# Fitting a minibinder to an AlpA family regulator

The site on this target, an AlpA family transcriptional regulator from Halomonas, mixes positive charges, small polar groups and exposed rings. An 82-residue minibinder must cover that surface while making up for the hydrogen bonds to water that it displaces. All structures here are computed, and each change in binding is a prediction rather than a measurement.

Target sequence: MAATTQAPASYGEKVKVWLTVKSLANRFDTHPSTIYRWAQQGRFPKPVKLGENLTRWALSDVEAWEQSQREAC

Starting binder: SKNMSKEGFKEVLEEIFKDSPKTYEAVKELAARGEFQDAIDKAMPFLLGPQVEKNLAILRKYGLTDDDFYDNMLRHVETVFQ

In silico complex, binder last:
Amino acid sequence: MAATTQAPASYGEKVKVWLTVKSLANRFDTHPSTIYRWAQQGRFPKPVKLGENLTRWALSDVEAWEQSQREAC
Amino acid sequence: SKNMSKEGFKEVLEEIFKDSPKTYEAVKELAARGEFQDAIDKAMPFLLGPQVEKNLAILRKYGLTDDDFYDNMLRHVETVFQ
């Protein structure tokens, strides 16, 4: 599944984009279980539970993590 | 990459969740409601959580990795609890 957000709403508002495990697996060209494993190991952003049962990652957290990986080289 | 039968994977699920019946019921209730990815999203953090060493040892007994567990969840979650 892709990200759950449409286009940004308007100028000056911050648009939250929520990613699924499948979209992250595609983004990093890896298996979905790896996304869960990285998060549980503290090597990747933790997901948030939205409402009762939705598990999602914030795009801003993922982008910050990506930047930290580039800088670690 | 190991594909299990529905019945074989049900045995794996029962062993993984043997001591965590509330979590297993939550997974089954999500699947019964047709919320299949949410059921997987409940099961995977449990598999890889505080008891991960025990859980992976159980999977190895059946020749499975955590990748295989995820893949078999996708394959069977719609039917395995019926």

Each trial mutates the best design so far, called the parent, and is compared with it.

## 1. What do K42R and M44E do?

In the binder's helix 3, K42 lies near the target's like-charged K49, while M44 rests against target S33 and Y36.

Result: The pair is expected to hurt badly, and the binder has no reliable predicted placement. Burying a carboxylate where methionine covered a ring may be costly, though arginine also keeps the charge repulsion.

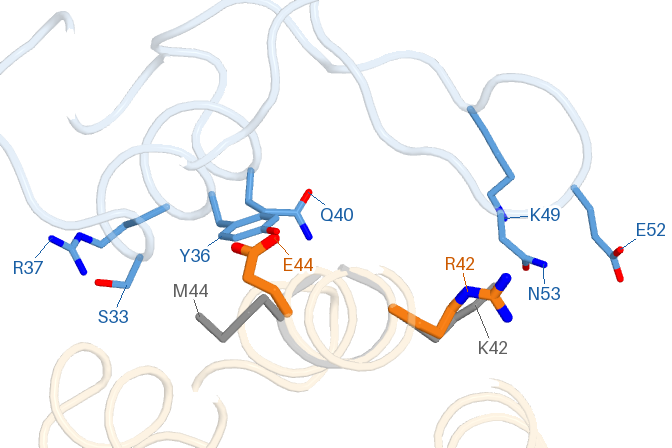
M44E and K42R laid onto the parent's pose near target S33, Y36 and K49, with old side chains gray, new ones orange and target residues blue. Each close-up shows one of several predicted models, with close polar atoms joined by dashes; the text follows the consensus of the predictions, so the two can differ.

## 2. How do L48Y and D67N fare?

Binder L48, in helix 3, lies against target Y36 and R37. D67, in helix 5, contacts target H31 and hydrogen-bonds to S33.

Result: These mutations are expected to help, and both enter the parent. Y48 extends the packing to target S33 and Q40 and hydrogen-bonds to the S33 backbone, while N67 keeps the aspartate's contacts. The broader ring is the likelier source of the gain, though it is not tested alone.

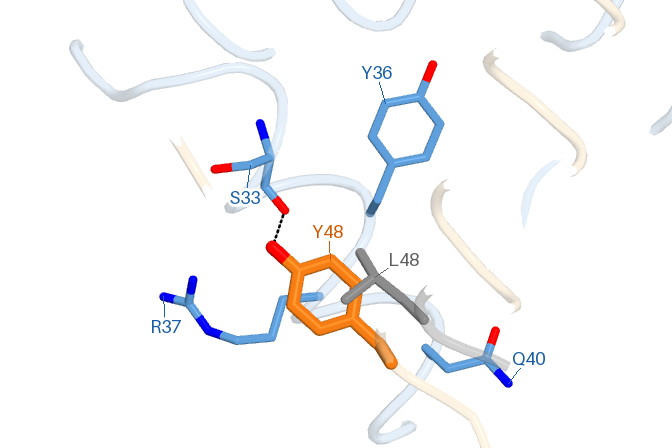
L48Y beside target S33, Y36, R37 and Q40.

## 3. What follows from Y48F and G49L?

Binder Y48 spans target S33, Y36, R37 and Q40. G49, in the adjoining loop, only grazes Q40.

Result: The change is expected to hurt greatly, leaving the binding position uncertain. Phenylalanine lacks the hydroxyl, and leucine may strain a turn suited to glycine. Their effects cannot be separated.

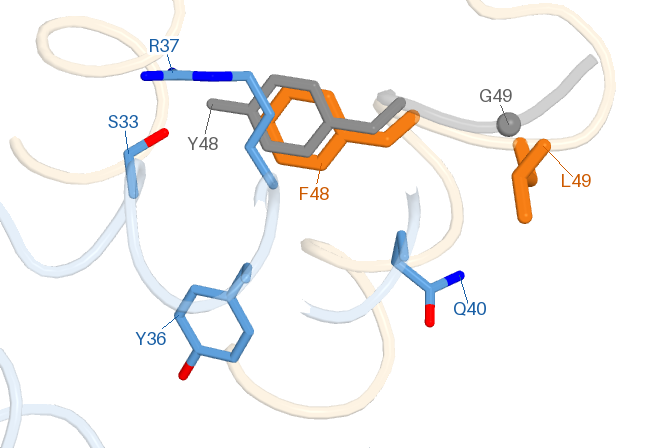
Y48F and G49L near target S33, Y36, R37 and Q40.

## 4. What about D41N, P45T and N67L?

In helix 3, binder D41 hydrogen-bonds to target Y36 and T55, and P45 brushes Q40. N67 touches target H31 and bonds to S33.

Result: Together they are expected to hurt severely, and no dependable complex emerges. Leucine cannot make the side-chain bond to S33, and asparagine may be a weaker acceptor than D41, but any of the three could be responsible.

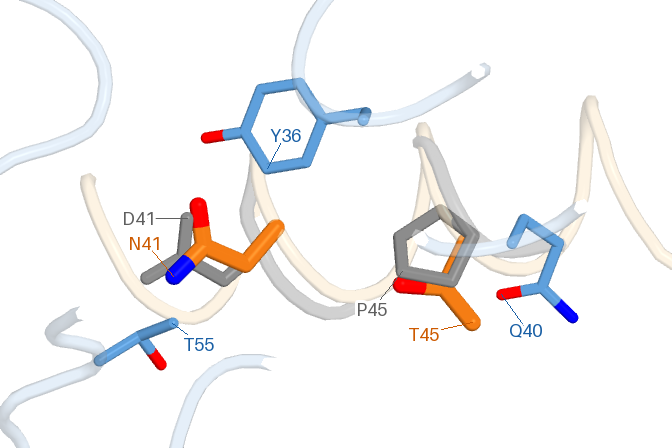
D41N and P45T laid onto the parent's pose near target Y36, Q40 and T55.

## 5. What do K42N and L74E bring?

Binder K42 now has no steady partner. L74, in helix 5, makes only glancing contact with target K22.

Result: This variant is expected to help and becomes the parent. E74 forms a salt bridge with K22, N42 lightly touches target K49, and binder P45 regains contact with Y36. Adding an acid and removing a lysine both plausibly suit this positively charged site.

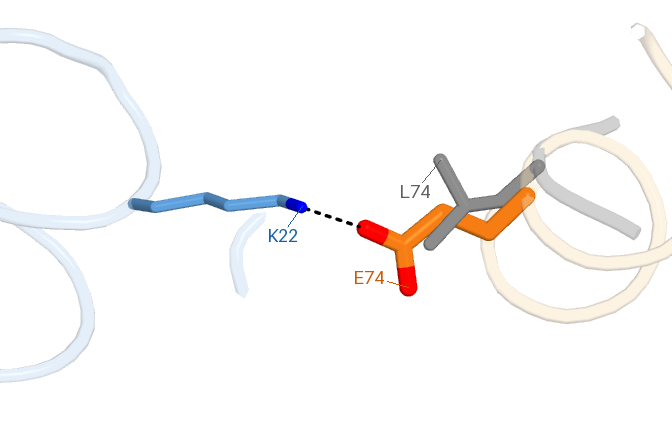
L74E beside target K22.

## 6. What happens with R33K and N67D?

Binder R33, in helix 2, skims target N53. N67 meets target H31 and hydrogen-bonds to S33.

Result: Predicted binding is about the same, so the parent stays. K33 remains peripheral and D67 keeps both partners, suggesting that either a short amide or a short acid serves at 67.

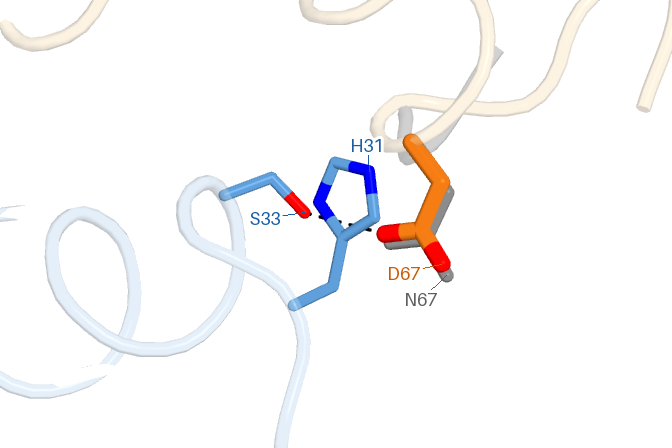
N67D beside target H31 and S33.

## 7. How do N67R and E74K compare?

Both positions lie in binder helix 5, where N67 bonds to target S33 and E74 pairs with K22.

Result: The two are expected to hurt substantially. R67 still touches target H31 but loses the S33 bond, and K74 puts a positive charge near K22. The lost bond and the switch from attraction to repulsion may both contribute.

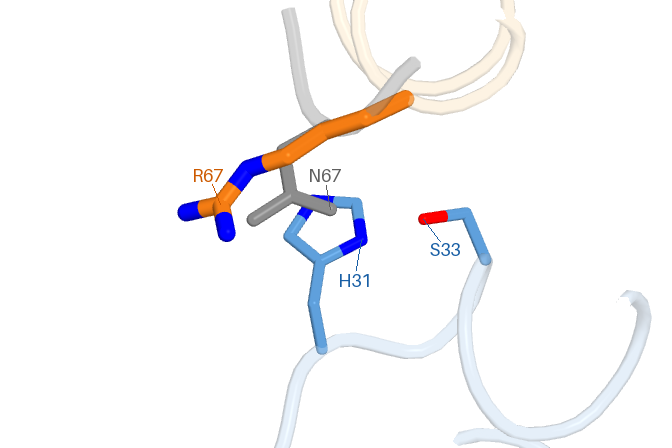
N67R beside target H31 and S33.

## 8. What comes of D66Q, Y70Q and E74D?

Along binder helix 5, D66 forms a salt bridge with target R37, Y70 covers H31, P32 and Y36, and E74 reaches K22.

Result: This set is expected to hurt heavily, with no trustworthy docking. It removes a charge, removes a ring and shortens an acid. Lost ring packing is a plausible cause, but an unisolated one.

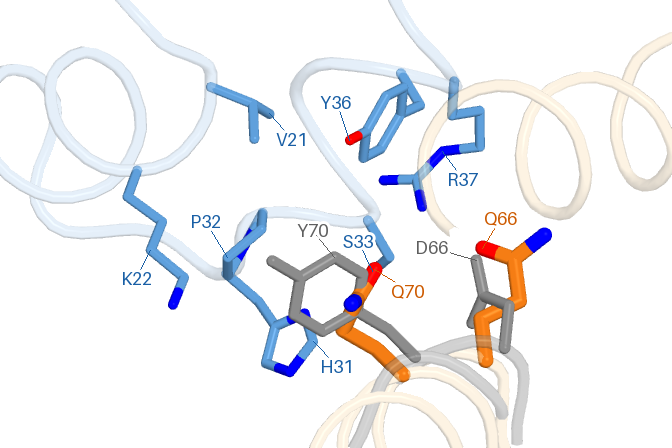
Y70Q and D66Q laid onto the parent's pose near target H31, P32, Y36 and R37.

## 9. What is the effect of I40E and P45F?

In helix 3, binder I40 just reaches target Y36, while P45 sits against that ring.

Result: They are expected to hurt considerably. Yet F45 contacts target Y36, Q40, P47, T55 and W57, and E40 lightly touches K22 and Y36. The contacts do not explain the loss.

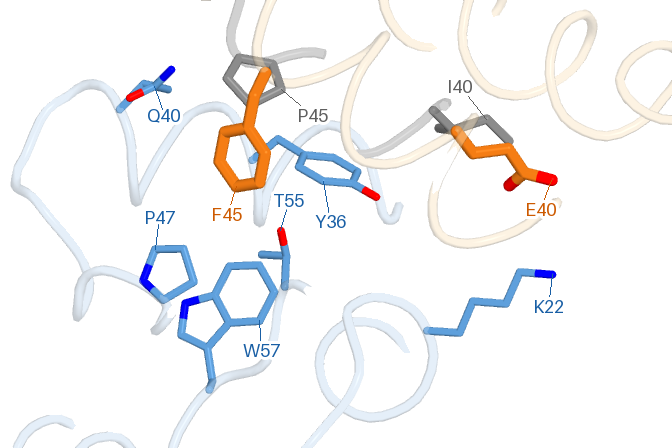
P45F and I40E near target K22, Y36, Q40, P47, T55 and W57.

## 10. And Q37E with P45F?

Binder Q37, in helix 3, hydrogen-bonds to target Y36, the ring that P45 also touches.

Result: This pairing, too, is expected to hurt greatly. E37 trades its bond for a salt bridge with target R56, and F45 makes the same broad contacts as before. Phenylalanine is common to both losses, so its bulk may fit poorly despite touching more of the target.

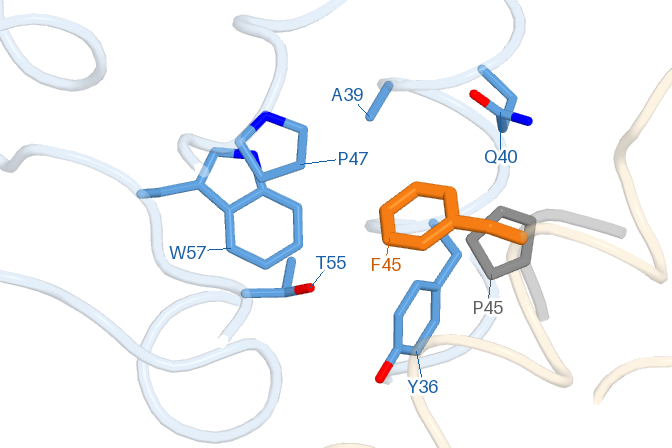
P45F near target Y36, Q40, P47, T55 and W57.

## 11. Where do L30F and E74Y lead?

Binder L30, in helix 2, grazes target N53, and E74 holds the salt bridge to K22.

Result: The exchange is expected to hurt. F30 settles against N53, but Y74 hardly reaches K22. The added packing probably fails to repay the lost charge pair.

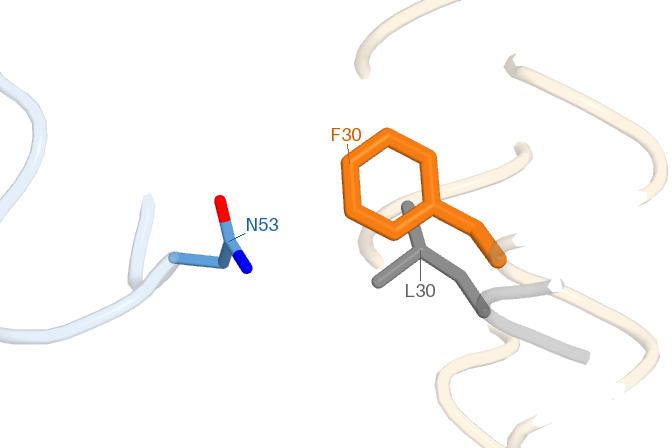
L30F beside target N53.

## 12. What do R33K and Y70F do?

Binder R33 lies at the edge of target N53, while Y70 covers H31, P32 and Y36.

Result: Binding is expected to stay about level, and the parent is kept. K33 has no steady contact, and F70 retains the tyrosine's partners. The ring at 70 therefore seems to matter more than its hydroxyl.

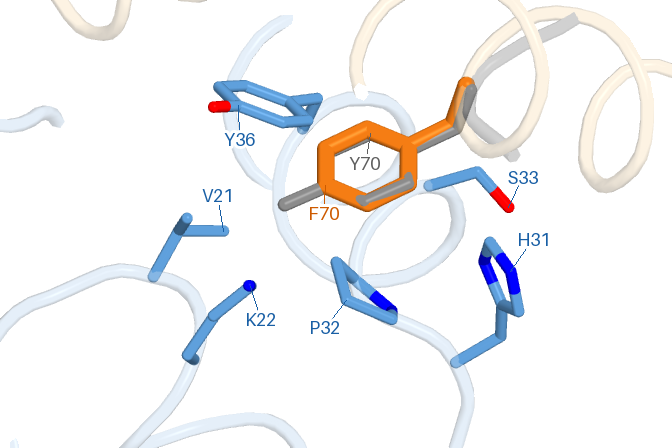
Y70F near target H31, P32 and Y36.

## 13. How do M44L, N67M and E74D fare?

Binder M44 lies against target S33 and Y36, N67 bonds to S33, and E74 pairs with K22.

Result: The combination is expected to hurt sharply. D74 preserves the salt bridge, but L44 touches only Y36 and M67 only H31. Both have let go of target S33, which may explain the loss.

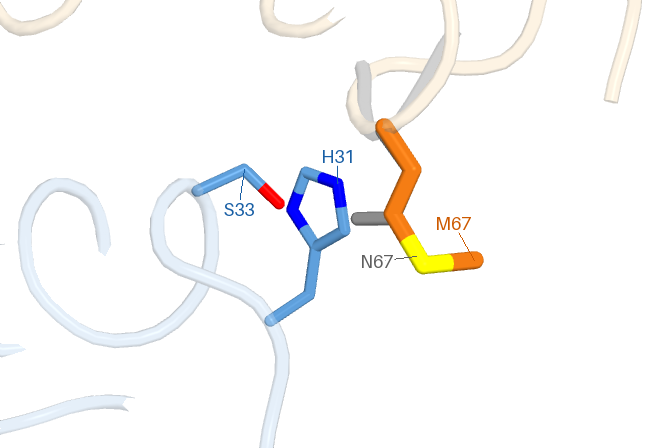
N67M beside target H31 and S33.

## 14. What about L30M, D38S and D41R?

Binder L30 brushes target N53, and D38, in helix 3, rests against it. D41 bonds to target Y36 and touches T55.

Result: These are expected to hurt badly. M30 has no steady contact, while S38 and R41 both bond to the N53 backbone. Those bonds apparently cannot replace the hold of D41 on Y36 and T55, and the change also makes the binder more positive beside a basic surface.

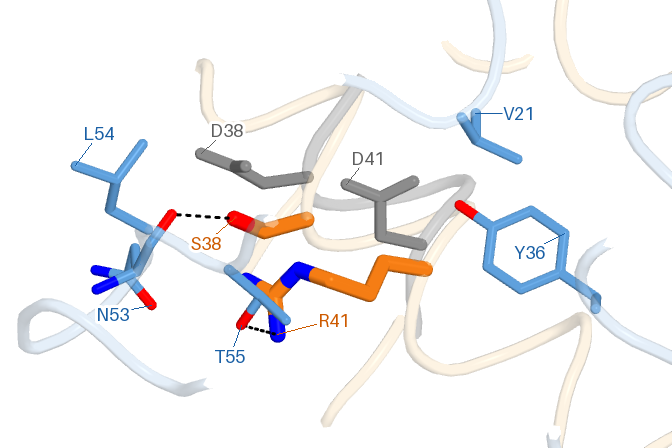
D41R and D38S near target Y36, N53 and T55.

## 15. What follows from D41N, M44Q and E74R?

Binder D41 and M44 both engage target Y36, and also touch T55 and S33 respectively. E74 pairs with target K22.

Result: The trio is expected to hurt severely, and the prediction finds no convincing arrangement. Neutralizing D41, making position 44 polar and pointing arginine toward a lysine could each contribute.

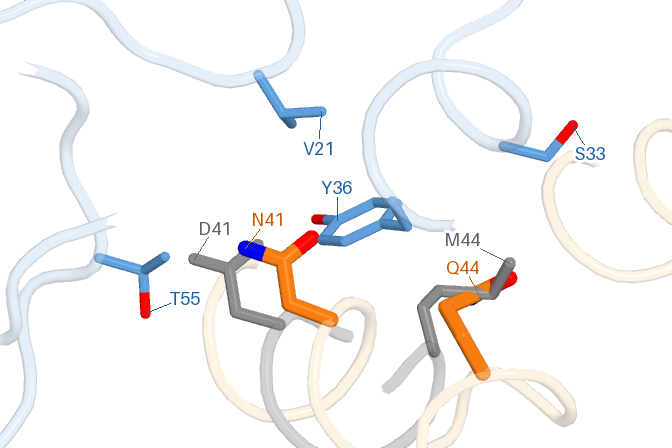
D41N and M44Q laid onto the parent's pose near target S33, Y36 and T55.

## 16. What happens with E25A, P45E and D66A?

Binder E25, in helix 2, has no steady target contact. P45 touches target Y36, and D66 forms a salt bridge with R37.

Result: The three are expected to help, and all pass into the parent. E45 lies against Y36 and T55, hydrogen-bonds to T55 and forms a salt bridge with K49. Binder N42 now bonds to K49 and the N53 backbone.

A25 stays off the interface, A66 gives up the R37 bridge, and binder Y48 loses its bond to the S33 backbone. The new polar network around E45 probably outweighs these losses, although the mutations are not separated.

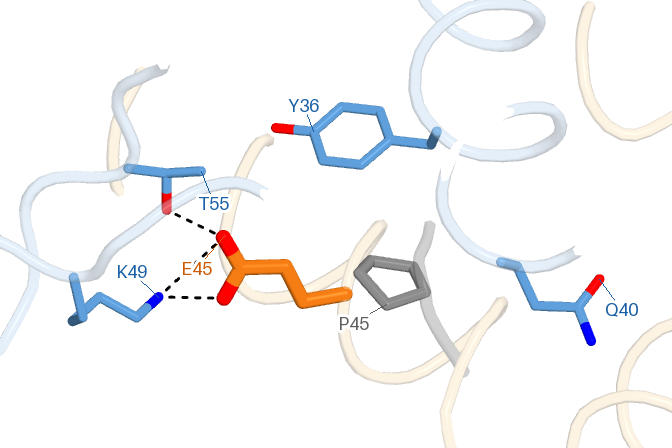
P45E near target Y36, Q40, K49 and T55.

## 17. What comes of L30M, Y48D and A66D?

Binder L30 now rests on target N53, Y48 covers Y36, R37 and Q40, and A66 grazes S33.

Result: This variant is expected to hurt greatly. M30 keeps the N53 contact and D66 restores the R37 salt bridge, but D48 touches only Y36 and Q40. Replacing the broad ring with a small charged group is the likeliest cause.

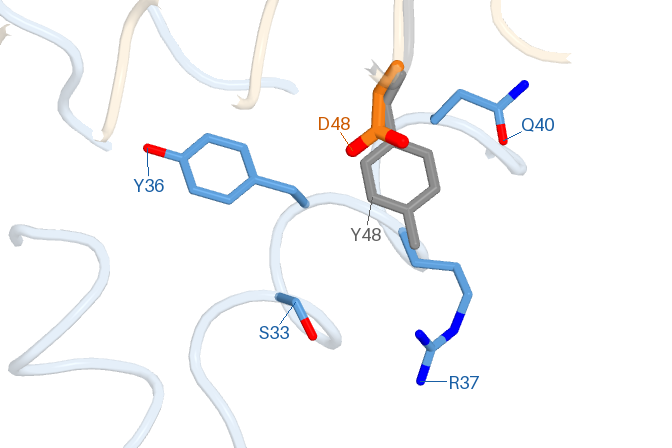
Y48D near target S33, Y36, R37 and Q40.

## 18. How do Y24L and N67D compare?

Binder Y24, in helix 2, makes no steady target contact. N67 touches target H31 and bonds to S33.

Result: No real change in binding is expected, so the parent stands. L24 remains off the interface and D67 keeps the same partners, again suggesting that aspartate and asparagine are interchangeable here.

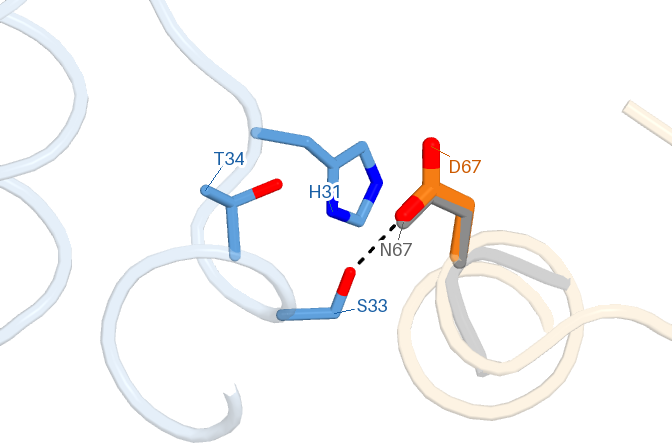
N67D near target H31, S33 and T34.

## What does this target want from a binder?

The best design comes from trial 16 and carries E25A, K42N, P45E, L48Y, D66A, D67N and L74E. It is predicted to bind far better than the start, with a confidently modelled interface.

Final binder: SKNMSKEGFKEVLEEIFKDSPKTYAAVKELAARGEFQDAIDNAMEFLYGPQVEKNLAILRKYGLTANDFYDNMERHVETVFQ

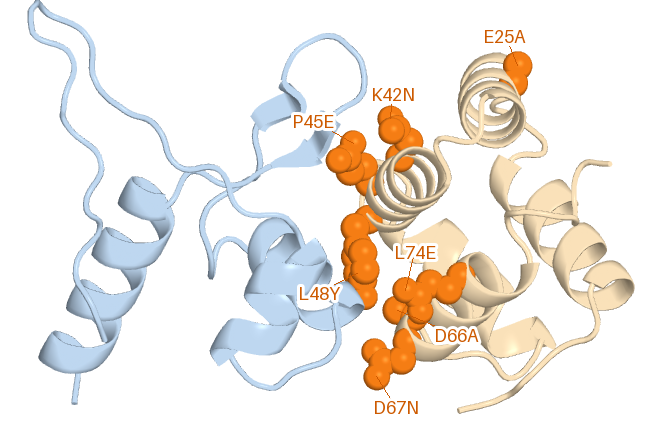
The final complex, with the target pale blue, the binder pale orange and side chains that differ from the start as orange spheres.

The predictions favor an interface carried by binder helices 3 and 5, with most positions judged only in combination. In helix 3, they favor methionine at 44 and tyrosine at 48 around target Y36, with aspartate at 41 bonding to its hydroxyl. Glutamate at 45 and asparagine at 42 complement target K49 and the nearby polar groups.

In helix 5, they favor asparagine or aspartate at 67 for target S33, tyrosine or phenylalanine at 70 over H31 and P32, and glutamate at 74 opposite K22. Binder D71 bonds to H31 but is never varied, while the salt bridge from position 66 appears dispensable.

The predictions argue against positive charges facing the target's lysines, phenylalanine at 45, side chains at 67 that lose the S33 bond, and polar replacements for the packing residues at 44, 48 and 70. They favor side chains matched to their partners in size and chemistry over those that simply touch more of the target.